# A nanobody interface on a YcaO domain-containing protein

The target was a YcaO domain-containing protein from Nitrobacteraceae, and the sequence used may represent a single domain of it.

Target sequence: MHRAKKNVEELEAIGLQRLRMRPGCRGVSCLTLTLDDDGEWSLVPYGLGSSDGDLIRRAALAVSHQMHDEFDLIADT

The binder was a nanobody (VHH) of 114 residues, numbered sequentially along the chain, as was the target.

Starting sequence: QVQLVETGGGLVQPGGSLRLSCTASGFNFLLNMMTWYRQAPGKQRELVAVIIARKGYINYTDSVRGRFTISRDNTKNMVYLQMNSLKPEDTAVYYCNVYMSDSWGQGTQVTVSS

A model of the two together, with the target as the first chain:
């Protein structure tokens, strides 16, 4: 399986575009990459308003999960 | 595996100050989102402050804004919480964490008592 190599900023941009296409997530403008305990990357929304936060966070996890099949994170070149 | 050690808690009078420290080890430096949480007796753990170093983003829960300051020393993998103008309502065990981590330290007790 060959996955495209992307740096942090590229993954954030791709993830934000995909996240904004999901129901309830069109207004999201702020996404950051972080690592979990196992060193796996995830895209995390920040600067959210109060009303849709849980929906947006769950959608961002789903987007991150899908992107793990498509992309590998690499150091910035 | 992330390991987190919180220190700097104690007993202070209302209006007092404390500085909490969090030492992280096993932590990949690309993780840039560090948080402080607190848990008072009988309550759920709540977010207090967040710092996202790569984004220059800092935010606080409303009840501590203007009194608490989160900061980070990237060279030492340390995160701090400066707590000023402490109130009895700030009494809790304080935890630092990496966002969405299941690994927690023991926390550090802060007690504000008149």
């Amino acid at each position: 399986m060959h996955r495209a190599k992307k740096n942090v900023e590229e993954l954030e941009a791709i993830g934000l575009q995909r996240l904004r296409m999901r129901p309830g997530c069109r207004g999201v403008s702020c996404l950051t990459l972080t690592l979990d305990d196992d060193g796996e990357w995830s895209l995390v929304p920040y600067g959210l308003g109060s009303s849709d936060g849980d929906l947006i966070r769950r959608a961002a996890l789903a987007v991150s999960h899908q992107m793990h099949d498509e992309f590998d994170l690499i150091a910035d070149t | 595996q992330v390991q987190l050690v919180e220190t700097g808690g104690g007993l202070v009078q209302p209006g007092g100050s404390l500085r909490l420290s969090c030492t992280a080890s096993g932590f990949n430096f690309l993780l840039n989102m560090m948080t402080w949480y607190r848990q008072a007796p009988g309550k759920q753990r709540e977010l207090v402050a967040v710092i996202i170093a790569r984004k220059g983003y800092i935010n606080y829960t409303d009840s501590v804004r203007g009194r608490f300051t989160i900061s980070r020393d990237n060279t030492k993998n340390m995160v701090y919480l400066q707590m000023n103008s402490l109130k009895p309502e700030d009494t809790a065990v304080y935890y630092c964490n990496v966002y969405m981590s299941d690994s927690w330290g023991q926390g550090t007790q802060v007690t504000v008592s008149s």

The target site comprised helix residues V8, E9 and E12, strand residues L31 to L35 and V44, and loop residues D37, Y46, G47 and D76. All structures and binding effects described here were computed, and none was measured.

In the starting model, the binder's CDR1 residues N28 and L31 rested on target L35. In CDR2, R54 formed salt bridges with target E9 and E12 and a hydrogen bond to T32, while K55 paired with target E12. Binder I52 and K55 lay against target T32 and Y46, and binder Y57 covered target Y46 and G47. In CDR3, Y99 and M100 met target V44, and S101 hydrogen-bonded to target D37.

Each mutant was built from, and compared with, the best design up to that point, called the reference. All changes were in the binder.

## The target's strand face

The first mutant combined L31I, Y57I, Y99M and S103K, and its predicted affinity was far lower. No reliable binding geometry emerged, so the starting design remained the reference. The changes altered the side chains resting on target L35, Y46 and V44, plus a serine that only grazed target D37. Removing two aromatic rings may have cost too much contact surface.

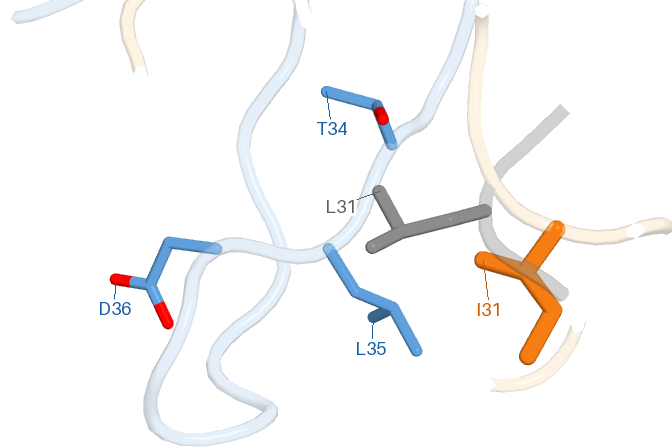
L31I near target T34, L35 and D36, with the mutant laid onto the reference pose; in the close-ups, old side chains are gray, new ones orange and target residues blue. The close-ups each come from a single predicted structure, whose polar contacts are dashed; the text goes by what most predictions agree on, which may be fewer bonds.

Together, M33I, I58T and V98P were predicted to boost binding, and this mutant became the reference. Binder M33 in CDR1 had only brushed target T34, V44 and Y46, whereas the branched isoleucine sat firmly against T34 and V44. Binder L31 gained a backbone-to-backbone hydrogen bond with target L35, although R54 lost its bond to target T32. Positions 58 and 98 made no lasting contact before or after, but proline may have helped indirectly by restricting the CDR3 backbone.

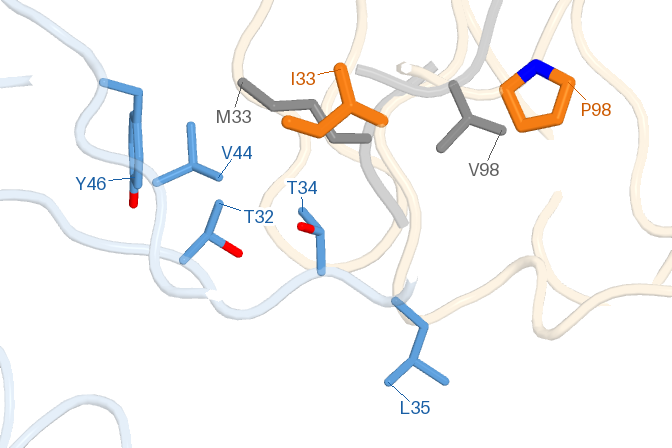
M33I and V98P, shown with target T32, T34, L35, V44 and Y46.

## CDR2 and the acidic helix

With K55R and Y57H, predicted affinity decreased sharply, and the complex could not be modelled with confidence. Arginine preserved the charge that had paired with target E12, but its broad, flat tip may have fitted poorly beside target T32 and Y46. Histidine also offered a smaller, more polar ring to target Y46 and G47. Neither change was kept.

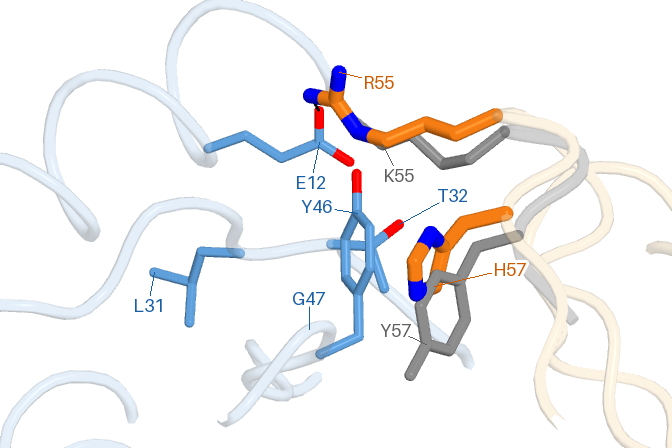
K55R and Y57H beside target E12, T32, Y46 and G47.

The pair N28F and K55E was predicted to be very harmful and was discarded. Binder F28 still met target L35, but E55 replaced a salt bridge with a negative charge close to target E12. It kept contact with target Y46 and lost T32, and the nanobody moved on the site. Charge repulsion was a likely contributor.

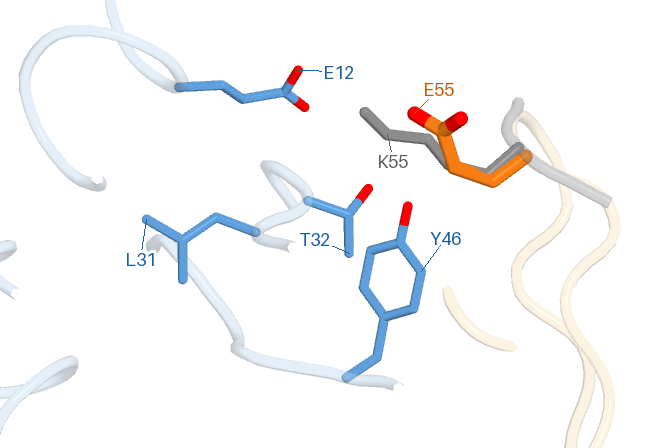
K55E with target E12, L31, T32 and Y46.

Predicted affinity was also much lower for L31I, R54F and K55R, which gave no dependable complex and were dropped. Phenylalanine could not replace the salt bridges from binder R54 to target E9 and E12. The other changes reshaped the side chain at 55 and the leucine lying against target V8 and L35, so the loss could not be assigned to one position.

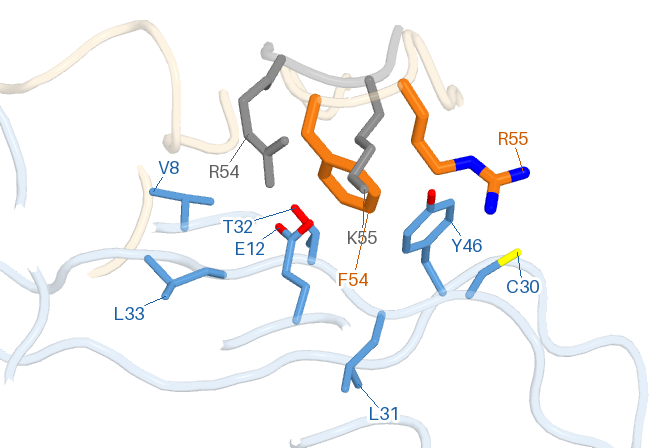
K55R and R54F, laid onto the reference pose, near target V8, E12, T32 and Y46.

L31F, R54H and D102K diminished predicted binding, and the reference stood. Binder F31 preserved the leucine's contacts with target V8 and L35, including the backbone hydrogen bond. H54 hydrogen-bonded to target T32 but made no salt bridges, probably a poor exchange beside an acidic helix. K102 did not engage target D37, which the aspartate had grazed. Hydrogen bonds from binder N32 to the target L35 backbone and from binder S101 to target D37 also disappeared.

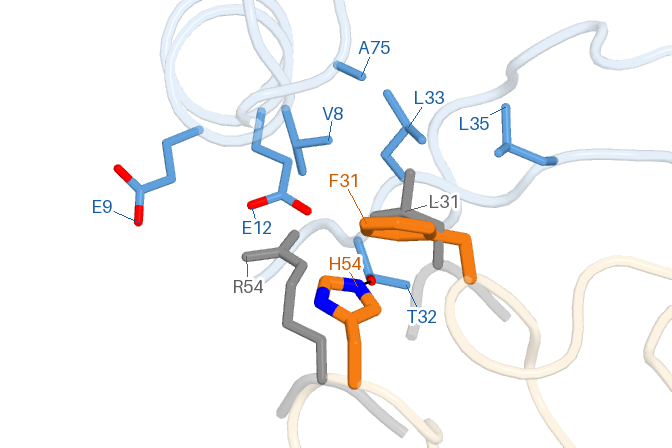
L31F and R54H among target V8, E9, E12, T32 and L35.

## The surface around target T32 and Y46

The combination of I33M, I52V, A53V and T58I was predicted to be harmless but no better, so it was not adopted. Binder M33 touched target T32 and V44 in place of T34 and V44, and the smaller V52 kept the isoleucine's contacts with target T32 and Y46. Positions 53 and 58 stayed off the target, while framework residue V2 reached target D37. Because this mutant undid two earlier changes without a net cost, the earlier gain could not be credited simply to I33.

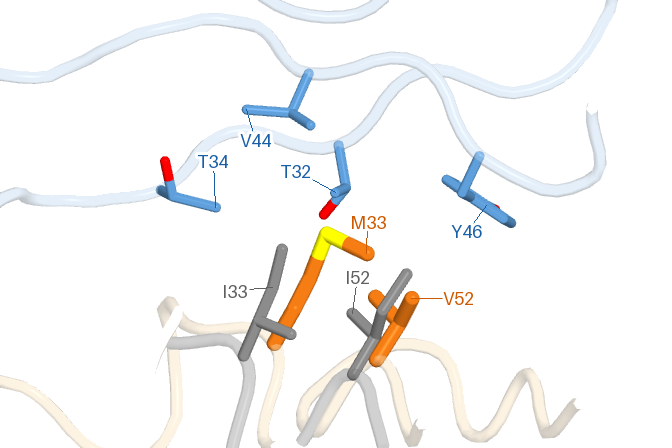
I33M and I52V against target T32, T34, V44 and Y46.

Predicted affinity increased with L30K, I52V, K55H and D102S, and all four were carried into a new reference. Binder H55 exchanged the salt bridge with target E12 for a hydrogen bond while staying against target T32 and Y46, as did V52. A ring with a polar edge may suit a position lying between an aromatic residue and a carboxylate. Binder R54 gained contact with target V8, and S101 lost its bond to target D37. Neither K30 nor S102 held a steady contact.

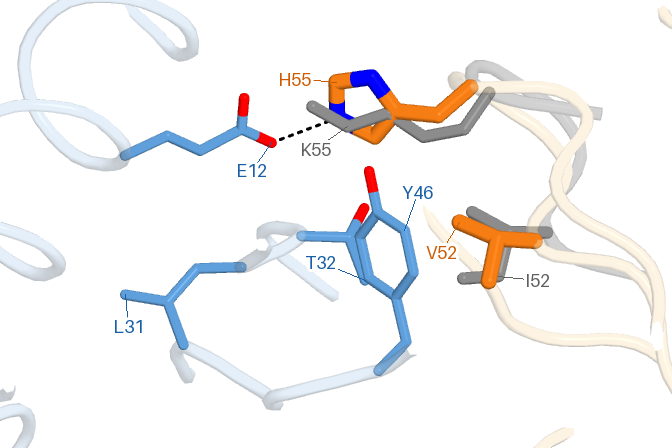
K55H and I52V next to target E12, T32 and Y46.

V52I with H55R was predicted to diminish binding greatly and was rejected. Binder I52 made the same contacts as valine. R55 restored a salt bridge with target E12 and still touched Y46, but it lost T32, and the backbone bond between binder L31 and target L35 was gone. New hydrogen bonds from binder N32 to target T34, and from S101 and S102 to target D37, did not compensate. Since earlier references had accommodated I52, arginine was the likelier cause.

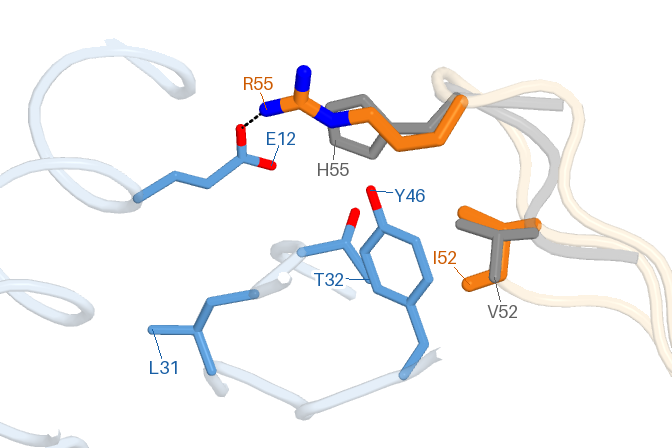
H55R and V52I with target E12, T32 and Y46.

## From the helix across to target V44

A mutant carrying F27L, I33Q, R54G and Y99F had far lower predicted affinity and no well-defined pose, and it was set aside. Glutamine put a polar amide where binder I33 had covered target T32, T34 and V44. Glycine removed the side chain that reached target V8, E9 and E12. The remaining changes looked milder, since F27 had only skimmed target D37 and F99 retained the ring that had met target V44.

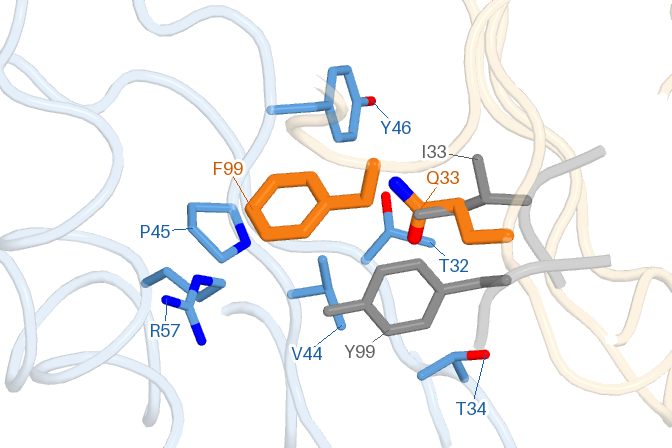
I33Q and Y99F near target T32, T34, V44 and Y46.

R54N and Y57R caused a large decrease in predicted affinity, again without a credible complex, and were not retained. Asparagine was neutral and probably too short to stand in for arginine at target E9 and E12. The arginine introduced at 57 replaced the ring over target Y46 and G47, an uncharged surface with little to offer a cation.

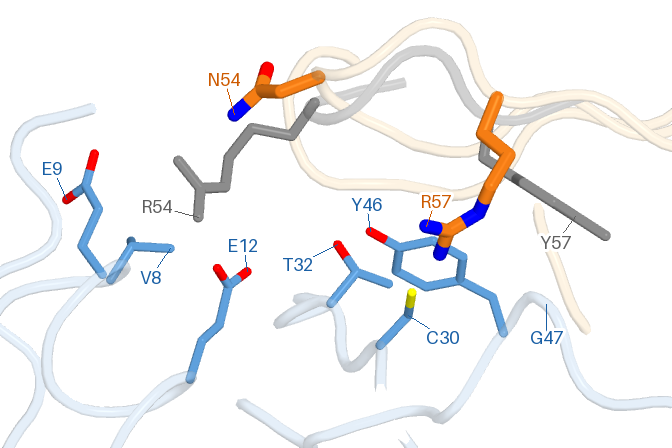
R54N and Y57R, laid onto the reference pose, with target E9, E12, Y46 and G47.

Combining I33P with R54W was predicted to be strongly harmful, leaving the pose uncertain and the reference unchanged. Proline may have distorted the binder backbone opposite target T32, T34 and V44. Tryptophan supplied hydrophobic bulk near target V8 but no charge for the two glutamates.

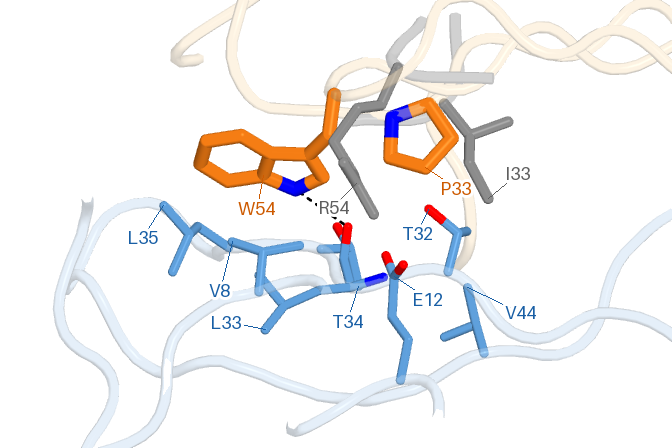
R54W and I33P with target V8, E12, T32, T34 and V44.

For L31Y, V52T, Y57P and Y99G, predicted affinity was much lower, and the mutant was abandoned with its placement unresolved. The first two changes added hydroxyl groups to nonpolar side chains facing target V8 and L35, and target T32 and Y46, respectively. The other two stripped away the rings over target Y46 and V44. Any of these could have contributed.

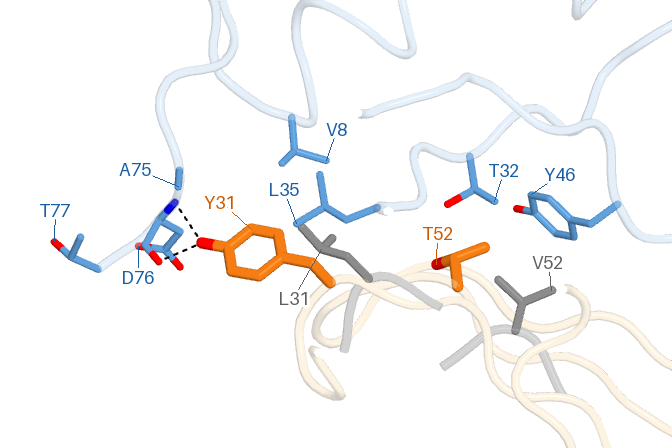
L31Y and V52T near target V8, T32, L35 and Y46.

A53V and H55Y were together predicted to be helpful, and they defined the next reference. Binder Y55 kept the hydrogen bond to target E12 and the contacts with T32 and Y46, and it also leaned against E12 itself. Binder Y99 gained contact with target T34, while R54 lost its salt bridge to target E12 but kept E9. Position 53 remained out of contact, so the larger ring and hydroxyl of tyrosine were the more plausible source of the gain.

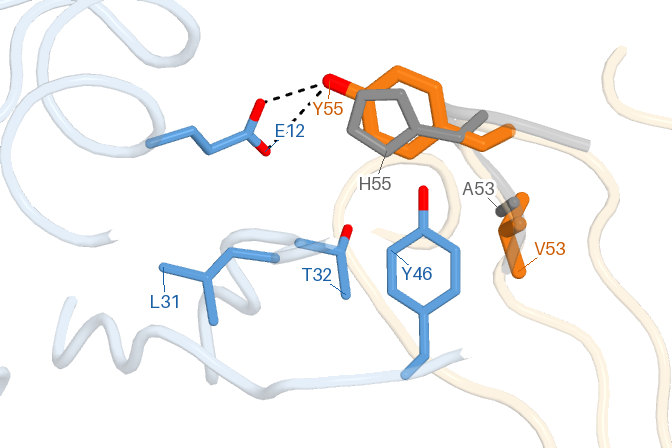
H55Y and A53V, shown with target E12, L31, T32 and Y46.

## The target L35 and Y46 flanks

Predicted affinity decreased steeply with F27V, N28D and Y57K, which were not kept. Binder V27 lost the faint contact with target D37, and D28 all but left target L35. K57 still reached target Y46 but no longer G47. The nanobody settled in a different position, where Y55 lost target T32 and Y46 and Y99 lost target T34. New contacts from binder N32 to target T34, and from M100 to target T34 and D36, did not offset this. The ring at 57 may have helped hold its neighbour Y55 in place.

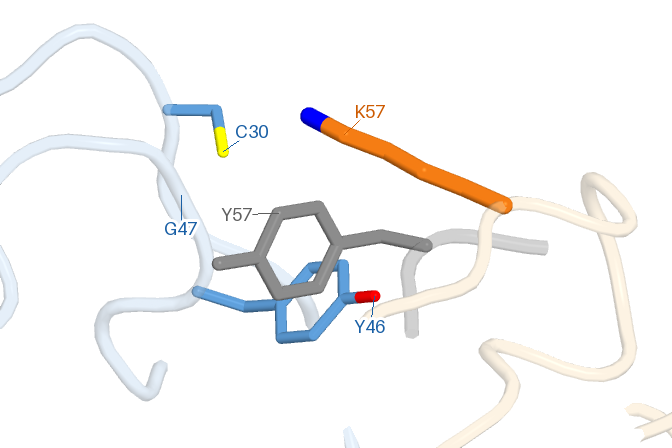
Y57K beside target C30, Y46 and G47.

I33V, Y55P, Y57L and Y99F were predicted to be highly harmful as a set, and the reference was retained. No trustworthy complex was obtained. Both CDR2 rings over target Y46 were removed, along with the hydroxyl that bonded to target E12. The smaller changes at 33 and 99 trimmed the side chains covering target T34 and V44, and their effects could not be separated out.

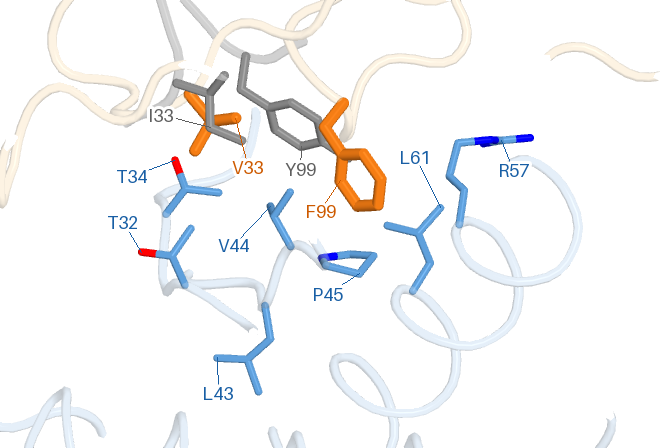
I33V and Y99F near target T32, T34 and V44.

The mutant with N28L, R54T, Y55F and Y99Q had far lower predicted affinity, lacked a convincing pose and went no further. Threonine could not form the salt bridge to target E9, and phenylalanine lacked the hydroxyl for target E12, so both polar links to the helix were removed. The ring over target T34 and V44 was also lost, and the asparagine beside target L35 became nonpolar.

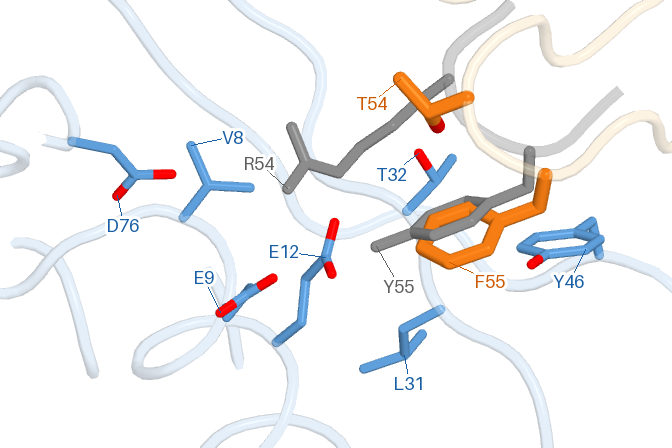
Y55F and R54T, laid onto the reference pose, near target V8, E9, E12, T32 and Y46.

L31I, I33P, Y55N and Y57K were predicted to diminish binding severely and were discarded. In a displaced pose, binder I31 still met target V8 and L35 but without the backbone hydrogen bond. P33 lost target V44, the short N55 made no stable contact, and K57 kept only target Y46. Binder N32 gained contacts with target T34 and L35, including a hydrogen bond to the L35 backbone, but these apparently could not replace the lost aromatic coverage.

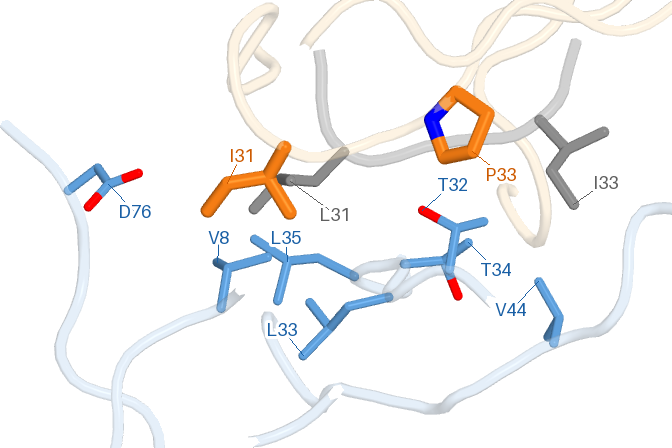
L31I and I33P with target V8, T32, T34, L35 and V44.

With N28I, N32T, Y55R and Y99D, predicted affinity was far lower, and the reference stayed in place. Binder I28 still touched target L35, and the threonine at 32 remained peripheral. R55 formed a salt bridge with target E12 and hydrogen bonds to target Y46 and the target L31 backbone, and R54 regained E12. However, binder residues 55 and 33 both lost target T32, and D99 left target T34 and only grazed V44. Added polar bonds seemingly did not make up for a poorer fit on the strands.

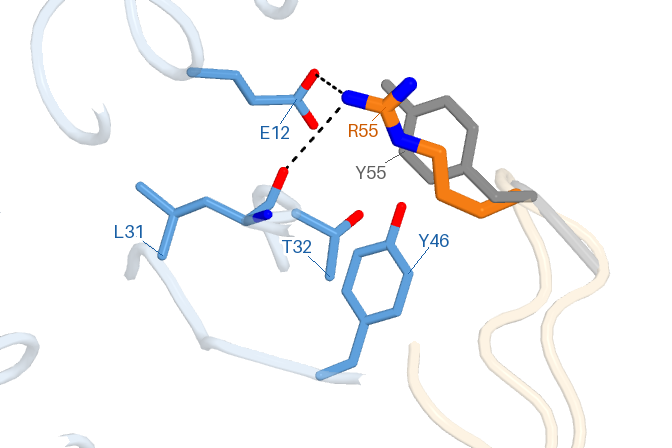
Y55R with target E12, L31, T32 and Y46.

## The interface as a whole

The best design was the reference established by A53V and H55Y. It differed from the start by L30K, M33I, I52V, A53V, K55Y, I58T, V98P and D102S. Its predicted affinity was far higher than that of the starting design, and its interface was modelled with confidence.

Final sequence: QVQLVETGGGLVQPGGSLRLSCTASGFNFKLNIMTWYRQAPGKQRELVAVIVVRYGYTNYTDSVRGRFTISRDNTKNMVYLQMNSLKPEDTAVYYCNPYMSSSWGQGTQVTVSS

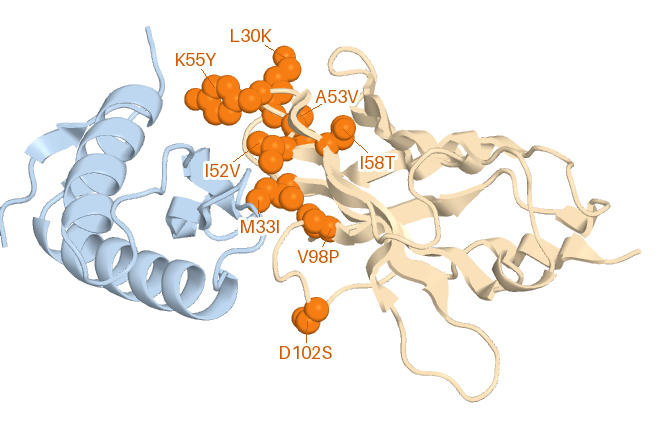
The whole final complex, with the target in pale blue, the binder in pale orange and side chains that differ from the start as orange spheres.

Because changes always came in groups, the preferences at individual positions are inferences. At the helix, the predictions favored arginine at binder position 54, lying along target V8 and pairing with E9. At 55 they favored a ring able to hydrogen-bond to target E12 while covering T32 and Y46, with tyrosine in the best design and histidine in its predecessor.

Across the strands, the predictions favored leucine at binder position 31, against target V8 and L35 with its backbone bonded to L35, and asparagine at 28 beside it. They accepted isoleucine or methionine at 33 and valine or isoleucine at 52. Tyrosines were favored at 57, over target Y46 and G47, and at 99, over target T34 and V44. Hydrogen bonds to target D37 appeared dispensable.

The predictions argued against replacing binder R54, Y57 or Y99, against proline at 33, and against glutamate or arginine at 55. Overall, they favored close nonpolar and aromatic coverage of the strands, with a few well-placed polar links to the helix, over extra salt bridges gained at the expense of that fit.